Client: My target is a KAP family P-loop domain-containing protein from Bacteroidota, possibly a single domain of it: MADFKETYKLKTNPFRLTPATNPAELVWAGFKEVKEKFEKRIERSIRIPNSTLVLNWGEYGSGKTHAARFFNKKDILQGLADKAGKAIPYSTVISLPKGKEPIYSIYISIIDKLNIEELRNTFSDIVADVNTYIDSIGSNLHIQSVLKAVFNSDIQHLDIKKYLYGNMNATDLKSLNAYGILRSLKDDTDYTSILAGLFSCLTYDKQKYSCVIIWIDEFEDIAVLNNSNIDKTNNFIREILDNVPNNLLLFLNLTQSALISVEDLGQYVYESVRSRIKERISFDFPNADIFKEYLRELISAFREGSDDNPYFPFEENVIDSLIQEQGSVSLRQFNESLSLLLEFSDMDNKCPINKQAFEEYKQDIIWHKD

The starting design is a 65-residue minibinder: MTNREFYLDVLRRILAGEITMREAGPLMNARIWETGDEELFEAWDDVEFDVRETGGLDVIRKVLS

The two are predicted to dock like this:
Amino acid sequence: MADFKETYKLKTNPFRLTPATNPAELVWAGFKEVKEKFEKRIERSIRIPNSTLVLNWGEYGSGKTHAARFFNKKDILQGLADKAGKAIPYSTVISLPKGKEPIYSIYISIIDKLNIEELRNTFSDIVADVNTYIDSIGSNLHIQSVLKAVFNSDIQHLDIKKYLYGNMNATDLKSLNAYGILRSLKDDTDYTSILAGLFSCLTYDKQKYSCVIIWIDEFEDIAVLNNSNIDKTNNFIREILDNVPNNLLLFLNLTQSALISVEDLGQYVYESVRSRIKERISFDFPNADIFKEYLRELISAFREGSDDNPYFPFEENVIDSLIQEQGSVSLRQFNESLSLLLEFSDMDNKCPINKQAFEEYKQDIIWHKD
Amino acid sequence: MTNREFYLDVLRRILAGEITMREAGPLMNARIWETGDEELFEAWDDVEFDVRETGGLDVIRKVLS
């Protein structure tokens, strides 16, 4: 019986064409130095009040999105928090929007992931302290009223969510007048003030969340914005860090060769933002040893049973030949080739996947970039 | 001026009260960005972490001793 798991000793095909969305399939393989940089940065943000901007950069398909999704996993963050003896971070991943209103779009991406009902349950024992804190954080009276309403169980959470989206009609808005909410949110200042206040409340005394982690993926898309929106985006990054000085960890994922050359970077990421970048984490193209370490660890994470060959179902000489013949490629391209090699071998009932199988399929699995 | 000389000068200025840790951050970040010096980055990151964690400048005195 030619069962995939029995034949290849793999739980499933481990070579994804897109970053995994299933948490069980979202594993970290190889790249130990990069992983340790993220762990250290996140652990330091958990332990001390010091808001930080980090730039993650490298080629398309180099693993930046994977890193964001992996370190957004609650079990990973809980492990880091437990090591530090602190509360878990509040973490979310968003993409830089391409549209006309970048600040509203960033704001909505964050608000959309906010579960107000769950938040109220989490903060239920300290709502009075949070309300007092809101009075002290220097926001205007309207923003203070909105922040208090987020935590106020007397107000339907769906009504507050509608307000935050800007979806309230005049009748619904009037129902919030008793709570000091007398107007709609109207501009980038309102959106930035709500986010800054929200992040400060979430991290109040590090009781419920030790810090807020925001990953802005696809940040190279700033290059397709008009000049006004580039200005607004840079201003937002500076302002949110200034207004949340203690407990915000902001990651920007930028593809260095997409739309932004090194020479052009200053046109899109202003000096006022660059001077706030604490750390740059590079996602370089792997060499042969790094590809092989990655592959061994990826296969081990998906291993069904055991085998003396850490590359099984592939013979090691096939891996060596693939790396040599593909040239300088991204991690995504390496995975695509291995995925196809595995799929073609499975269709033809080939195992182990030897040099003869590689030679048969190589024109279909290795793309030349000329 | 070497990256080491620059670093030690920033630390001396902090101890002398000529700049604050808040003012030193952008200076160090800019130098690290411009040069790509991983050793400078790690040294400063460790100092900044220690100062924030302890609330004092003893780590800086130790580095300069």
């Amino acid at each position: 019986m030619a069962d995939f798991k029995e034949t290849y000793k793999l739980k499933t095909n481990p070579f994804r064409l897109t970053p995994a969305t299933n948490p069980a399939e979202l594993v970290w393989a190889g790249f130990k130095e990069v992983k340790e940089k993220f762990e250290k940065r996140i652990e330091r943000s958990i332990r001390i009040p010091n808001s930080t901007l980090v730039l993650n950069w490298g080629e398309y398909g180099s693993g930046k999105t994977h890193a964001a999704r992996f370190f957004n996993k609650k079990d990973i963050l809980q492990g880091l928090a437990d090591k530090a003896g602190k509360a878990i971070p509040y973490s979310t991943v968003i993409s830089l929007p391409k549209g006309k209103e970048p600040i509203y779009s960033i704001y909505i991406s964050i608000i959309d992931k906010l579960n107000i009902e769950e938040l109220r349950n989490t903060f239920s024992d300290i709502v009075a302290d949070v309300n007092t804190y809101i009075d002290s954080i220097g926001s205007n009276l309207h923003i203070q009223s909105v922040l208090k309403a987020v935590f106020n169980s007397d107000i339907q959470h769906l009504d507050i969510k509608k307000y935050l989206y800007g979806n309230m009609n005049a009748t619904d808005l009037k129902s919030l007048n008793a709570y000091g909410i007398l107007r709609s949110l109207k501009d980038d200042t309102d959106y930035t003030s709500i986010l800054a206040g929200l992040f400060s409340c979430l991290t109040y005394d590090k009781q419920k969340y030790s810090c807020v982690i925001i990953w802005i993926d696809e940040f190279e898309d700033i290059a397709v914005l008009n000049n006004s929106n580039i200005d607004k985006t840079n201003n937002f990054i500076r302002e949110i860090l200034d207004n949340v000085p203690n407990n915000l960890l902001l990651f920007l994922n930028l593809t260095q060769s997409a739309l932004i050359s090194v020479e052009d970077l200053g046109q899109y990421v202003y000096e006022s933002v660059r001077s706030r970048i604490k750390e740059r984490i590079s996602f370089d193209f792997p060499n042969a040893d790094i590809f092989k370490e990655y592959l061994r660890e990826l296969i081990s994470a998906f291993r069904e049973g055991s085998d003396d060959n850490p590359y099984f179902p592939f013979e090691e000489n096939v891996i060596d030949s693939l790396i040599q013949e593909q040239g300088s490629v991204s991690l995504r391209q390496f995975n695509e080739s291995l995925s196809l090699l595995l799929e073609f071998s499975d269709m033809d009932n080939k195992c182990p996947i030897n040099k003869q199988a590689f030679e048969e399929y190589k024109q279909d699995i290795i793309w030349h970039k000329d | 001026m070497t990256n080491r000389e620059f670093y030690l000068d920033v630390l001396r200025r902090i101890l002398a009260g000529e700049i604050t840790m808040r003012e030193a951050g952008p200076l160090m970040n800019a130098r690290i960005w411009e040069t790509g010096d991983e050793e400078l980055f790690e040294a400063w990151d460790d100092v900044e972490f220690d100062v924030r964690e302890t609330g004092g400048l003893d780590v800086i005195r130790k580095v300069l001793s």

What does the site look like?

Consultant: It is rich in positive charge, from target K37, K40, R41, R44, R47 and K278. The binder's third helix meets these with acidic E38, D45, D46, E48 and E53, while its F41, F49 and R52 lie against the target surface. From the second helix, binder W33 nestles among target L55, L265, R274, I277 and R280. All structures and binding effects here are computed estimates, with no experimental test behind them.

Client: What does N29→Q do in the binder's second helix?

Consultant: Predicted affinity is essentially unchanged. N29 only grazes the target stretch from S275 to K278, whereas the longer glutamine reaches the backbone of I277 and K278 and forms hydrogen bonds. Meanwhile, binder D45 stops packing against target K278, so gain and loss may cancel. The starting design remains the parent, the best design so far, on which each candidate is built.

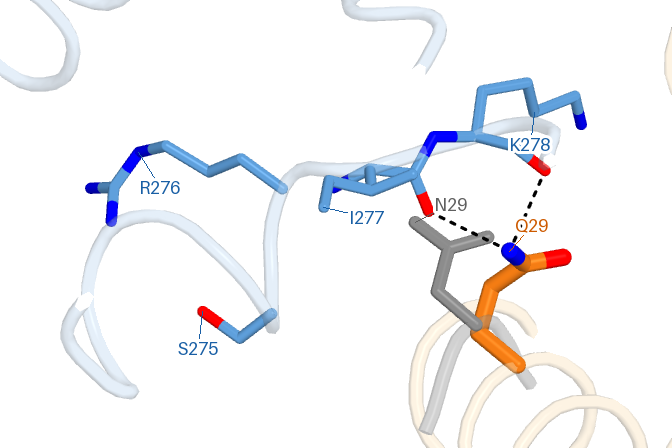
N29→Q beside target S275, R276, I277 and K278, with the old side chain gray, the new one orange and the target's residues blue. Each close-up shows one of several predicted models, with close polar atoms joined by dashes; the discussion ignores those that don't recur across predictions.

Client: And E53→A, in the third helix?

Consultant: It is predicted to leave binding about where it was. E53 forms a salt bridge with target R47 and rests against I48, while alanine merely brushes I48. Binder N29 picks up packing against target I277, which may compensate, or the bridge may simply be worth little. The parent keeps E53.

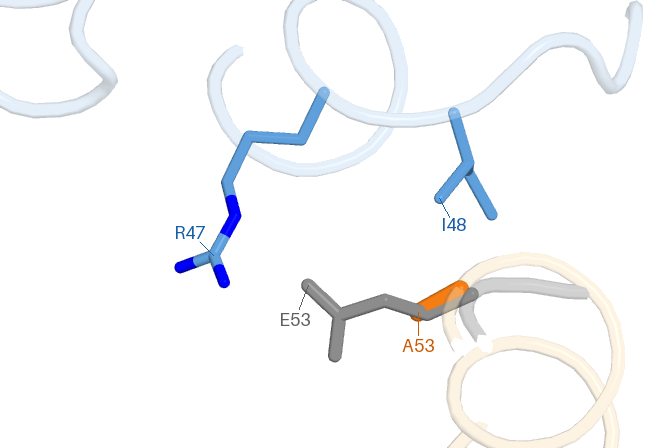
E53→A with target R47 and I48.

Client: What about F49→L?

Consultant: Predicted affinity is far lower. In the third helix, F49 lies against target R44, R47 and I48, and with leucine there is no reliable bound arrangement to inspect. A flat aromatic ring can cover both arginine and isoleucine side chains, which the smaller, branched leucine probably cannot do as well.

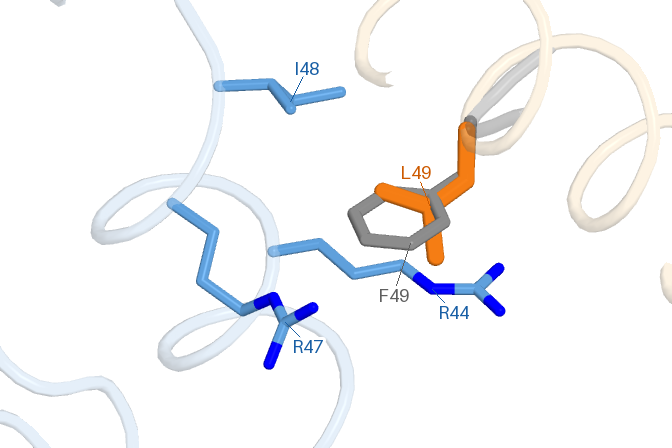
F49→L laid onto the parent's pose, with target R44, R47 and I48.

Client: How does F41→W fare, earlier in that helix?

Consultant: This substitution is predicted to impair binding severely. F41 sits against target K278 and E279, but the tryptophan candidate cannot be placed with confidence. Both residues are aromatic, so the likely problem is the size or shape of the larger ring system. F41 stays.

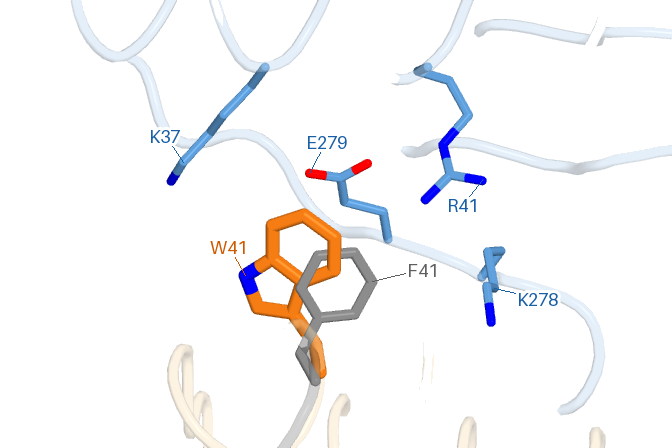
F41→W with target K37, R41, K278 and E279.

Client: What happens with D45→R?

Consultant: Modeled affinity drops sharply. D45, midway along the third helix, forms salt bridges with target R41, R44 and K278, plus a backbone hydrogen bond with R44. Arginine would put a long, positive side chain into that positive cluster. Repulsion and crowding are plausible reasons why no dependable complex emerges.

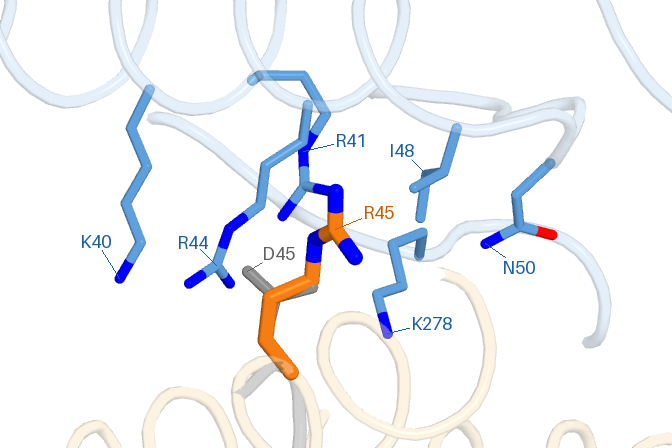
D45→R superimposed on the parent's pose, with target K40, R41, R44, I48, N50 and K278.

Client: And D45→E at the same position?

Consultant: Predicted affinity is again far lower, and the binding mode is uncertain. Glutamate keeps the negative charge but extends it by a methylene group. That suggests charge alone is insufficient, and that aspartate's short reach suits the space among target R41, R44 and K278. The parent retains D45.

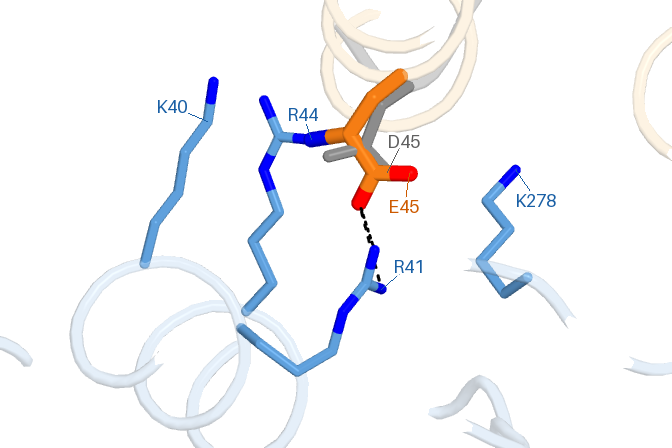
D45→E with target K40, R41, R44 and K278.

Client: What does E48→Q do, a turn further along?

Consultant: It is predicted to impair binding. The salt bridge from E48 to target K278 becomes a hydrogen bond from the neutral amide. Since the side chains are similar in size, the lost charge attraction is a possible explanation. This candidate is set aside.

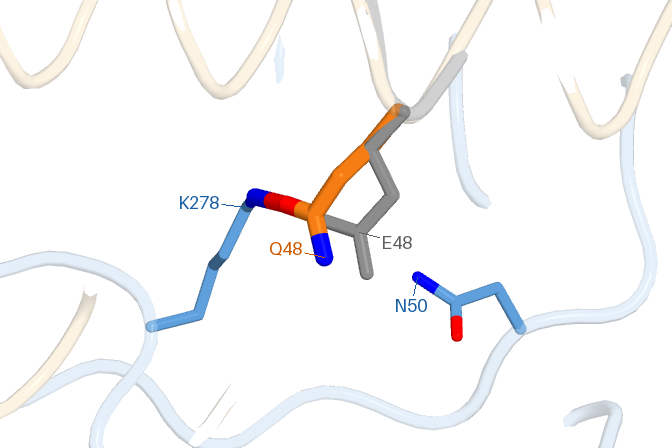
E48→Q with target N50 and K278.

Client: How about A30→S in the second helix?

Consultant: Predicted affinity is higher, and this candidate becomes the parent. A30 has no consistent contact with the target, and serine only skims target S275. The added hydroxyl might suit that polar neighborhood, but so faint a contact does not really explain the gain.

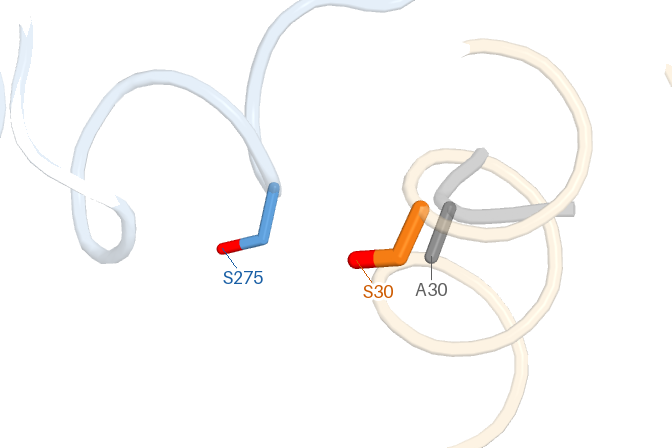
A30→S with target S275.

Client: What comes of D46→Y in the third helix?

Consultant: It is predicted to impair binding greatly. D46 pairs with target K40 and R44 through salt bridges, and the tyrosine candidate has no trustworthy placement. A bulky neutral ring gives up that attraction and may also crowd the basic side chains. D46 is kept.

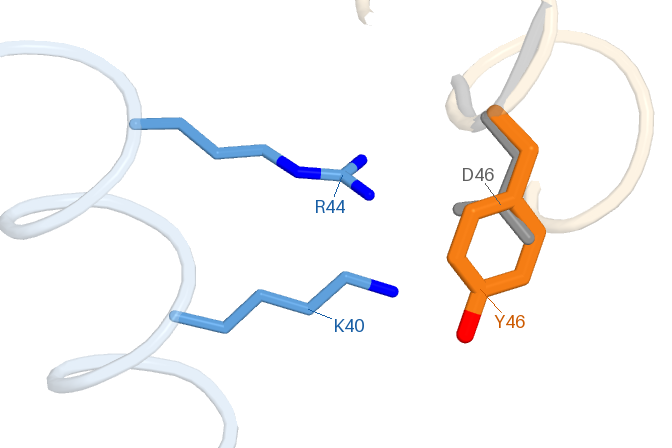
D46→Y overlaid on the parent's pose, with target K40 and R44.

Client: And D50→E, in the same helix?

Consultant: This one is predicted to improve binding, so it joins A30→S in the parent. Neither residue has a stable contact with the target, leaving the result unexplained at the interface. Glutamate generally favors helices more than aspartate does, so it may steady the helix that presents the neighboring contact residues.

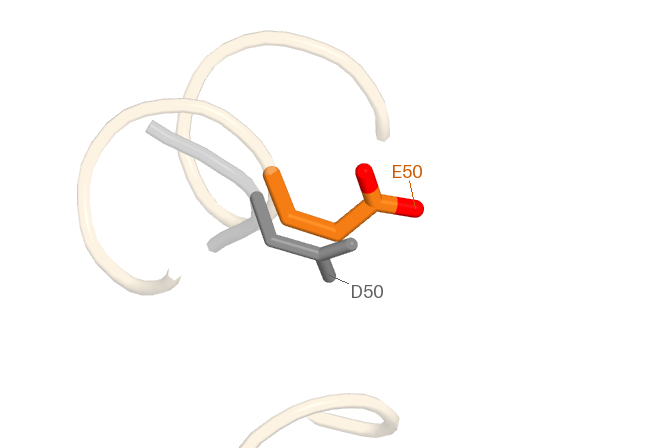
D50→E, with no target residue close enough to be drawn.

Client: What does N29→L do?

Consultant: Predicted affinity is much lower. In the current parent, N29 hydrogen-bonds to the backbone of target S275 and leans on I277. Leucine's side chain cannot make that bond and settles against target K278 instead. Packing also disappears between binder P26 and target S275, binder D45 and target K278, and binder E53 and target I48. A salt bridge gained between binder E38 and target K37 apparently fails to compensate.

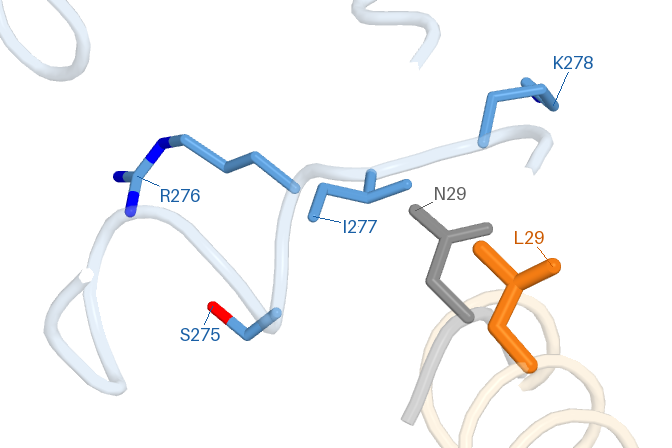
N29→L with target S275, R276, I277 and K278.

Client: And N29→E?

Consultant: It too is predicted to impair binding heavily. Glutamate makes only glancing contact with target S275 and K278, and the same gain and losses appear elsewhere. Like leucine, a charged glutamate side chain cannot donate a hydrogen bond. Glutamine can, and was tolerated in the starting design, so this position seems to favor an amide facing the target backbone. N29 stays.

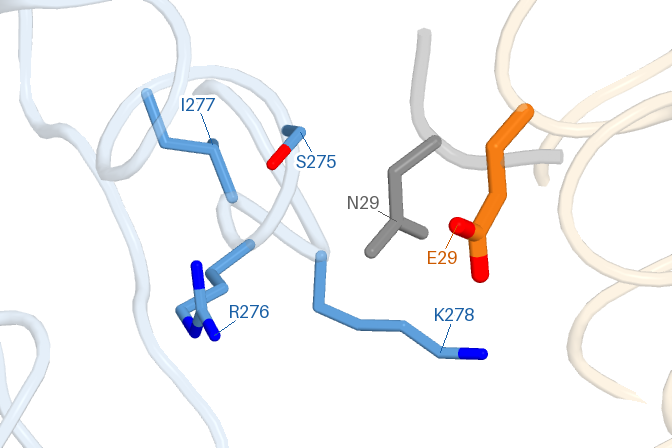
N29→E with target S275, R276, I277 and K278.

Client: How does D46→W turn out?

Consultant: Computed affinity falls steeply, and the complex cannot be modeled with confidence. Tryptophan, like tyrosine, cannot replace the salt bridges to target K40 and R44. Both substitutions remove charge and add bulk, so they do not tell us which matters more.

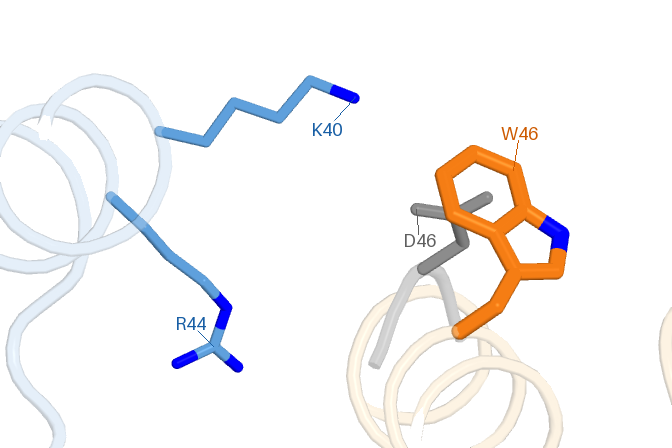
D46→W with target K40 and R44.

Client: What about F49→L on the parent carrying S30 and E50?

Consultant: As before, predicted affinity is far lower. No convincing arrangement replaces the one with phenylalanine against target R44, R47 and I48. The substitutions carried forward do not seem to relieve the need for that ring.

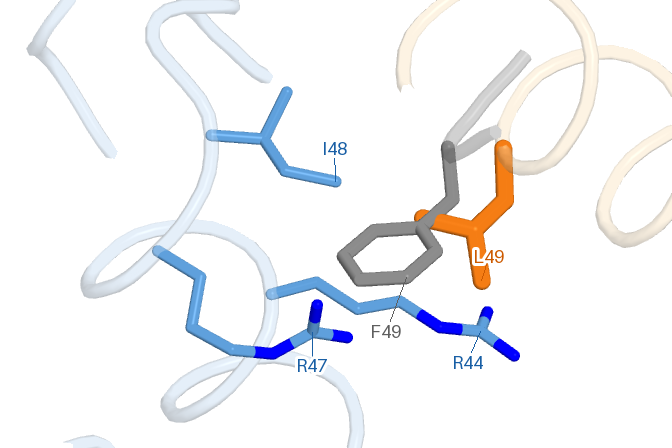
F49→L with target R44, R47 and I48.

Client: And D45→E on this parent?

Consultant: Once more it is predicted to impair binding severely. Aspartate's network with target R41, R44 and K278 gives way to an uncertain placement. Seeing this in both backgrounds strengthens the inference that side-chain length matters here. The parent is unchanged.

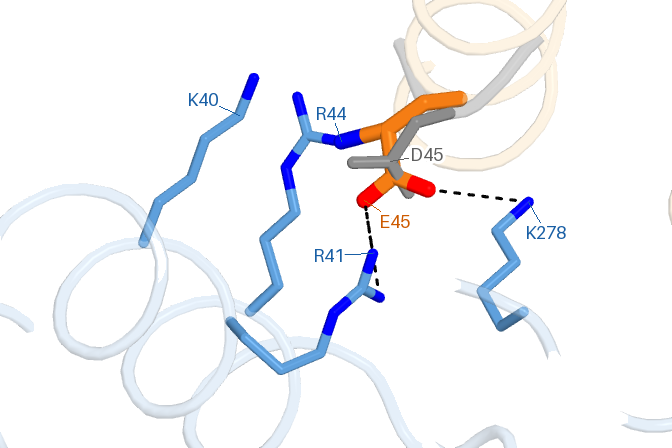
D45→E beside target K40, R41, R44 and K278.

Client: What does R52→Y do, late in the third helix?

Consultant: Predicted affinity is far higher, making this the new parent. Tyrosine lies against target I48 and N50, just as arginine does, and the changes in contacts appear elsewhere. Binder R22, in the second helix, gains hydrogen bonds to target N50 and the backbone of P49, while binder D46 loses its salt bridge to target K40. The ring may fit this loop better, and removing a positive charge may both help R22 approach and reduce repulsion from the basic site.

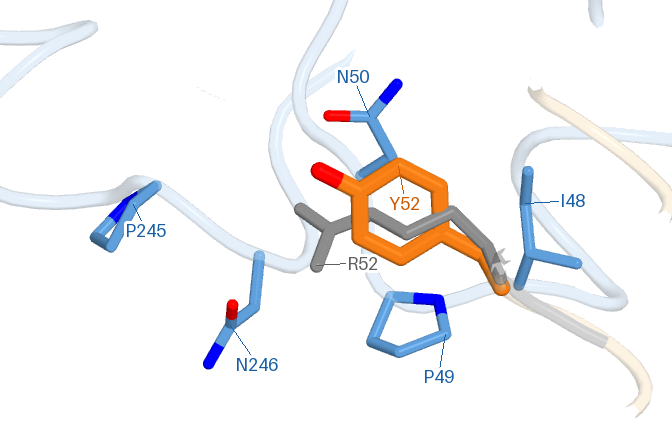
R52→Y with target I48, P49, N50, P245 and N246.

Client: How about E48→V?

Consultant: Predicted binding holds about level, so the parent keeps E48. Glutamate here hydrogen-bonds to target N50 and forms a salt bridge with K278, whereas valine has only marginal contact with those residues and target I48. Binder D45 also loses a salt bridge to target K40. The contacts do not explain why valine is tolerated when glutamine was not. The parents differ, but a negative charge here is evidently not always needed.

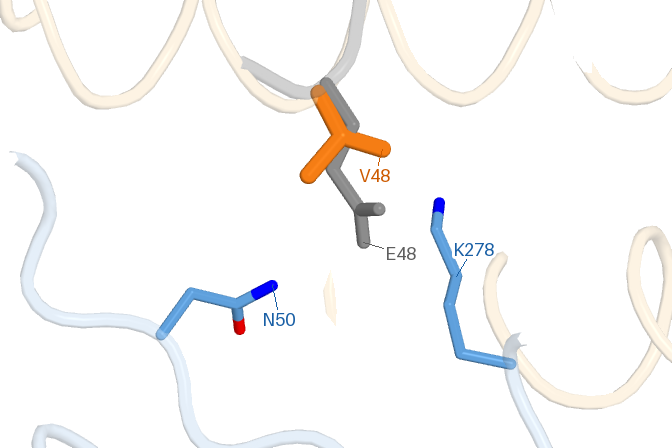
E48→V with target N50 and K278.

Client: Which design comes out best overall?

Consultant: The one carrying A30→S/D50→E/R52→Y: MTNREFYLDVLRRILAGEITMREAGPLMNSRIWETGDEELFEAWDDVEFEVYETGGLDVIRKVLS

Its predicted affinity is far higher than the starting design's, and its interface is modeled with confidence.

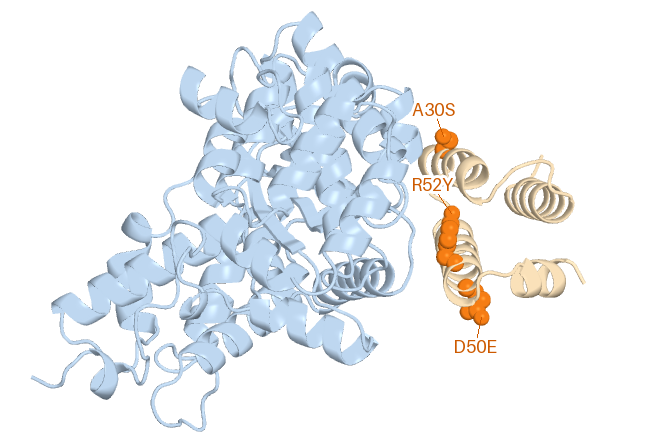
The whole final complex, with the target pale blue, the binder pale orange and the side chains of A30→S/D50→E/R52→Y as orange spheres.

Client: So what does this target want from a binder?

Consultant: The predictions favor a helix that pairs well-placed acids with aromatic rings. Binder position 45 calls for a short aspartate among target K40, R41, R44 and K278, supported by binder E42 at target K40 and binder D46 at target R44. Phenylalanine suits binder position 41, against target K278 and E279, and position 49, against target R44, R47 and I48. At binder position 52, tyrosine is strongly preferred to arginine beside target I48 and N50.

On the second helix, the predictions favor an amide at position 29 that can hydrogen-bond to the target backbone. Binder W33 and P26 supply packing, and binder R22 reaches target P49, N50, P245 and N246, though no substitution tests these binder positions. Binder S30 and E50 are favored despite little or no contact, while E48 tolerates valine and E53 tolerates alanine in the parents where they are tried.

The changes to avoid in the binder are lengthening D45 or reversing its charge, putting large aromatics at 46, enlarging F41 to tryptophan, reducing F49 to leucine, and placing leucine or glutamate at 29. Glutamine at 48 carries a smaller, but clear, predicted cost.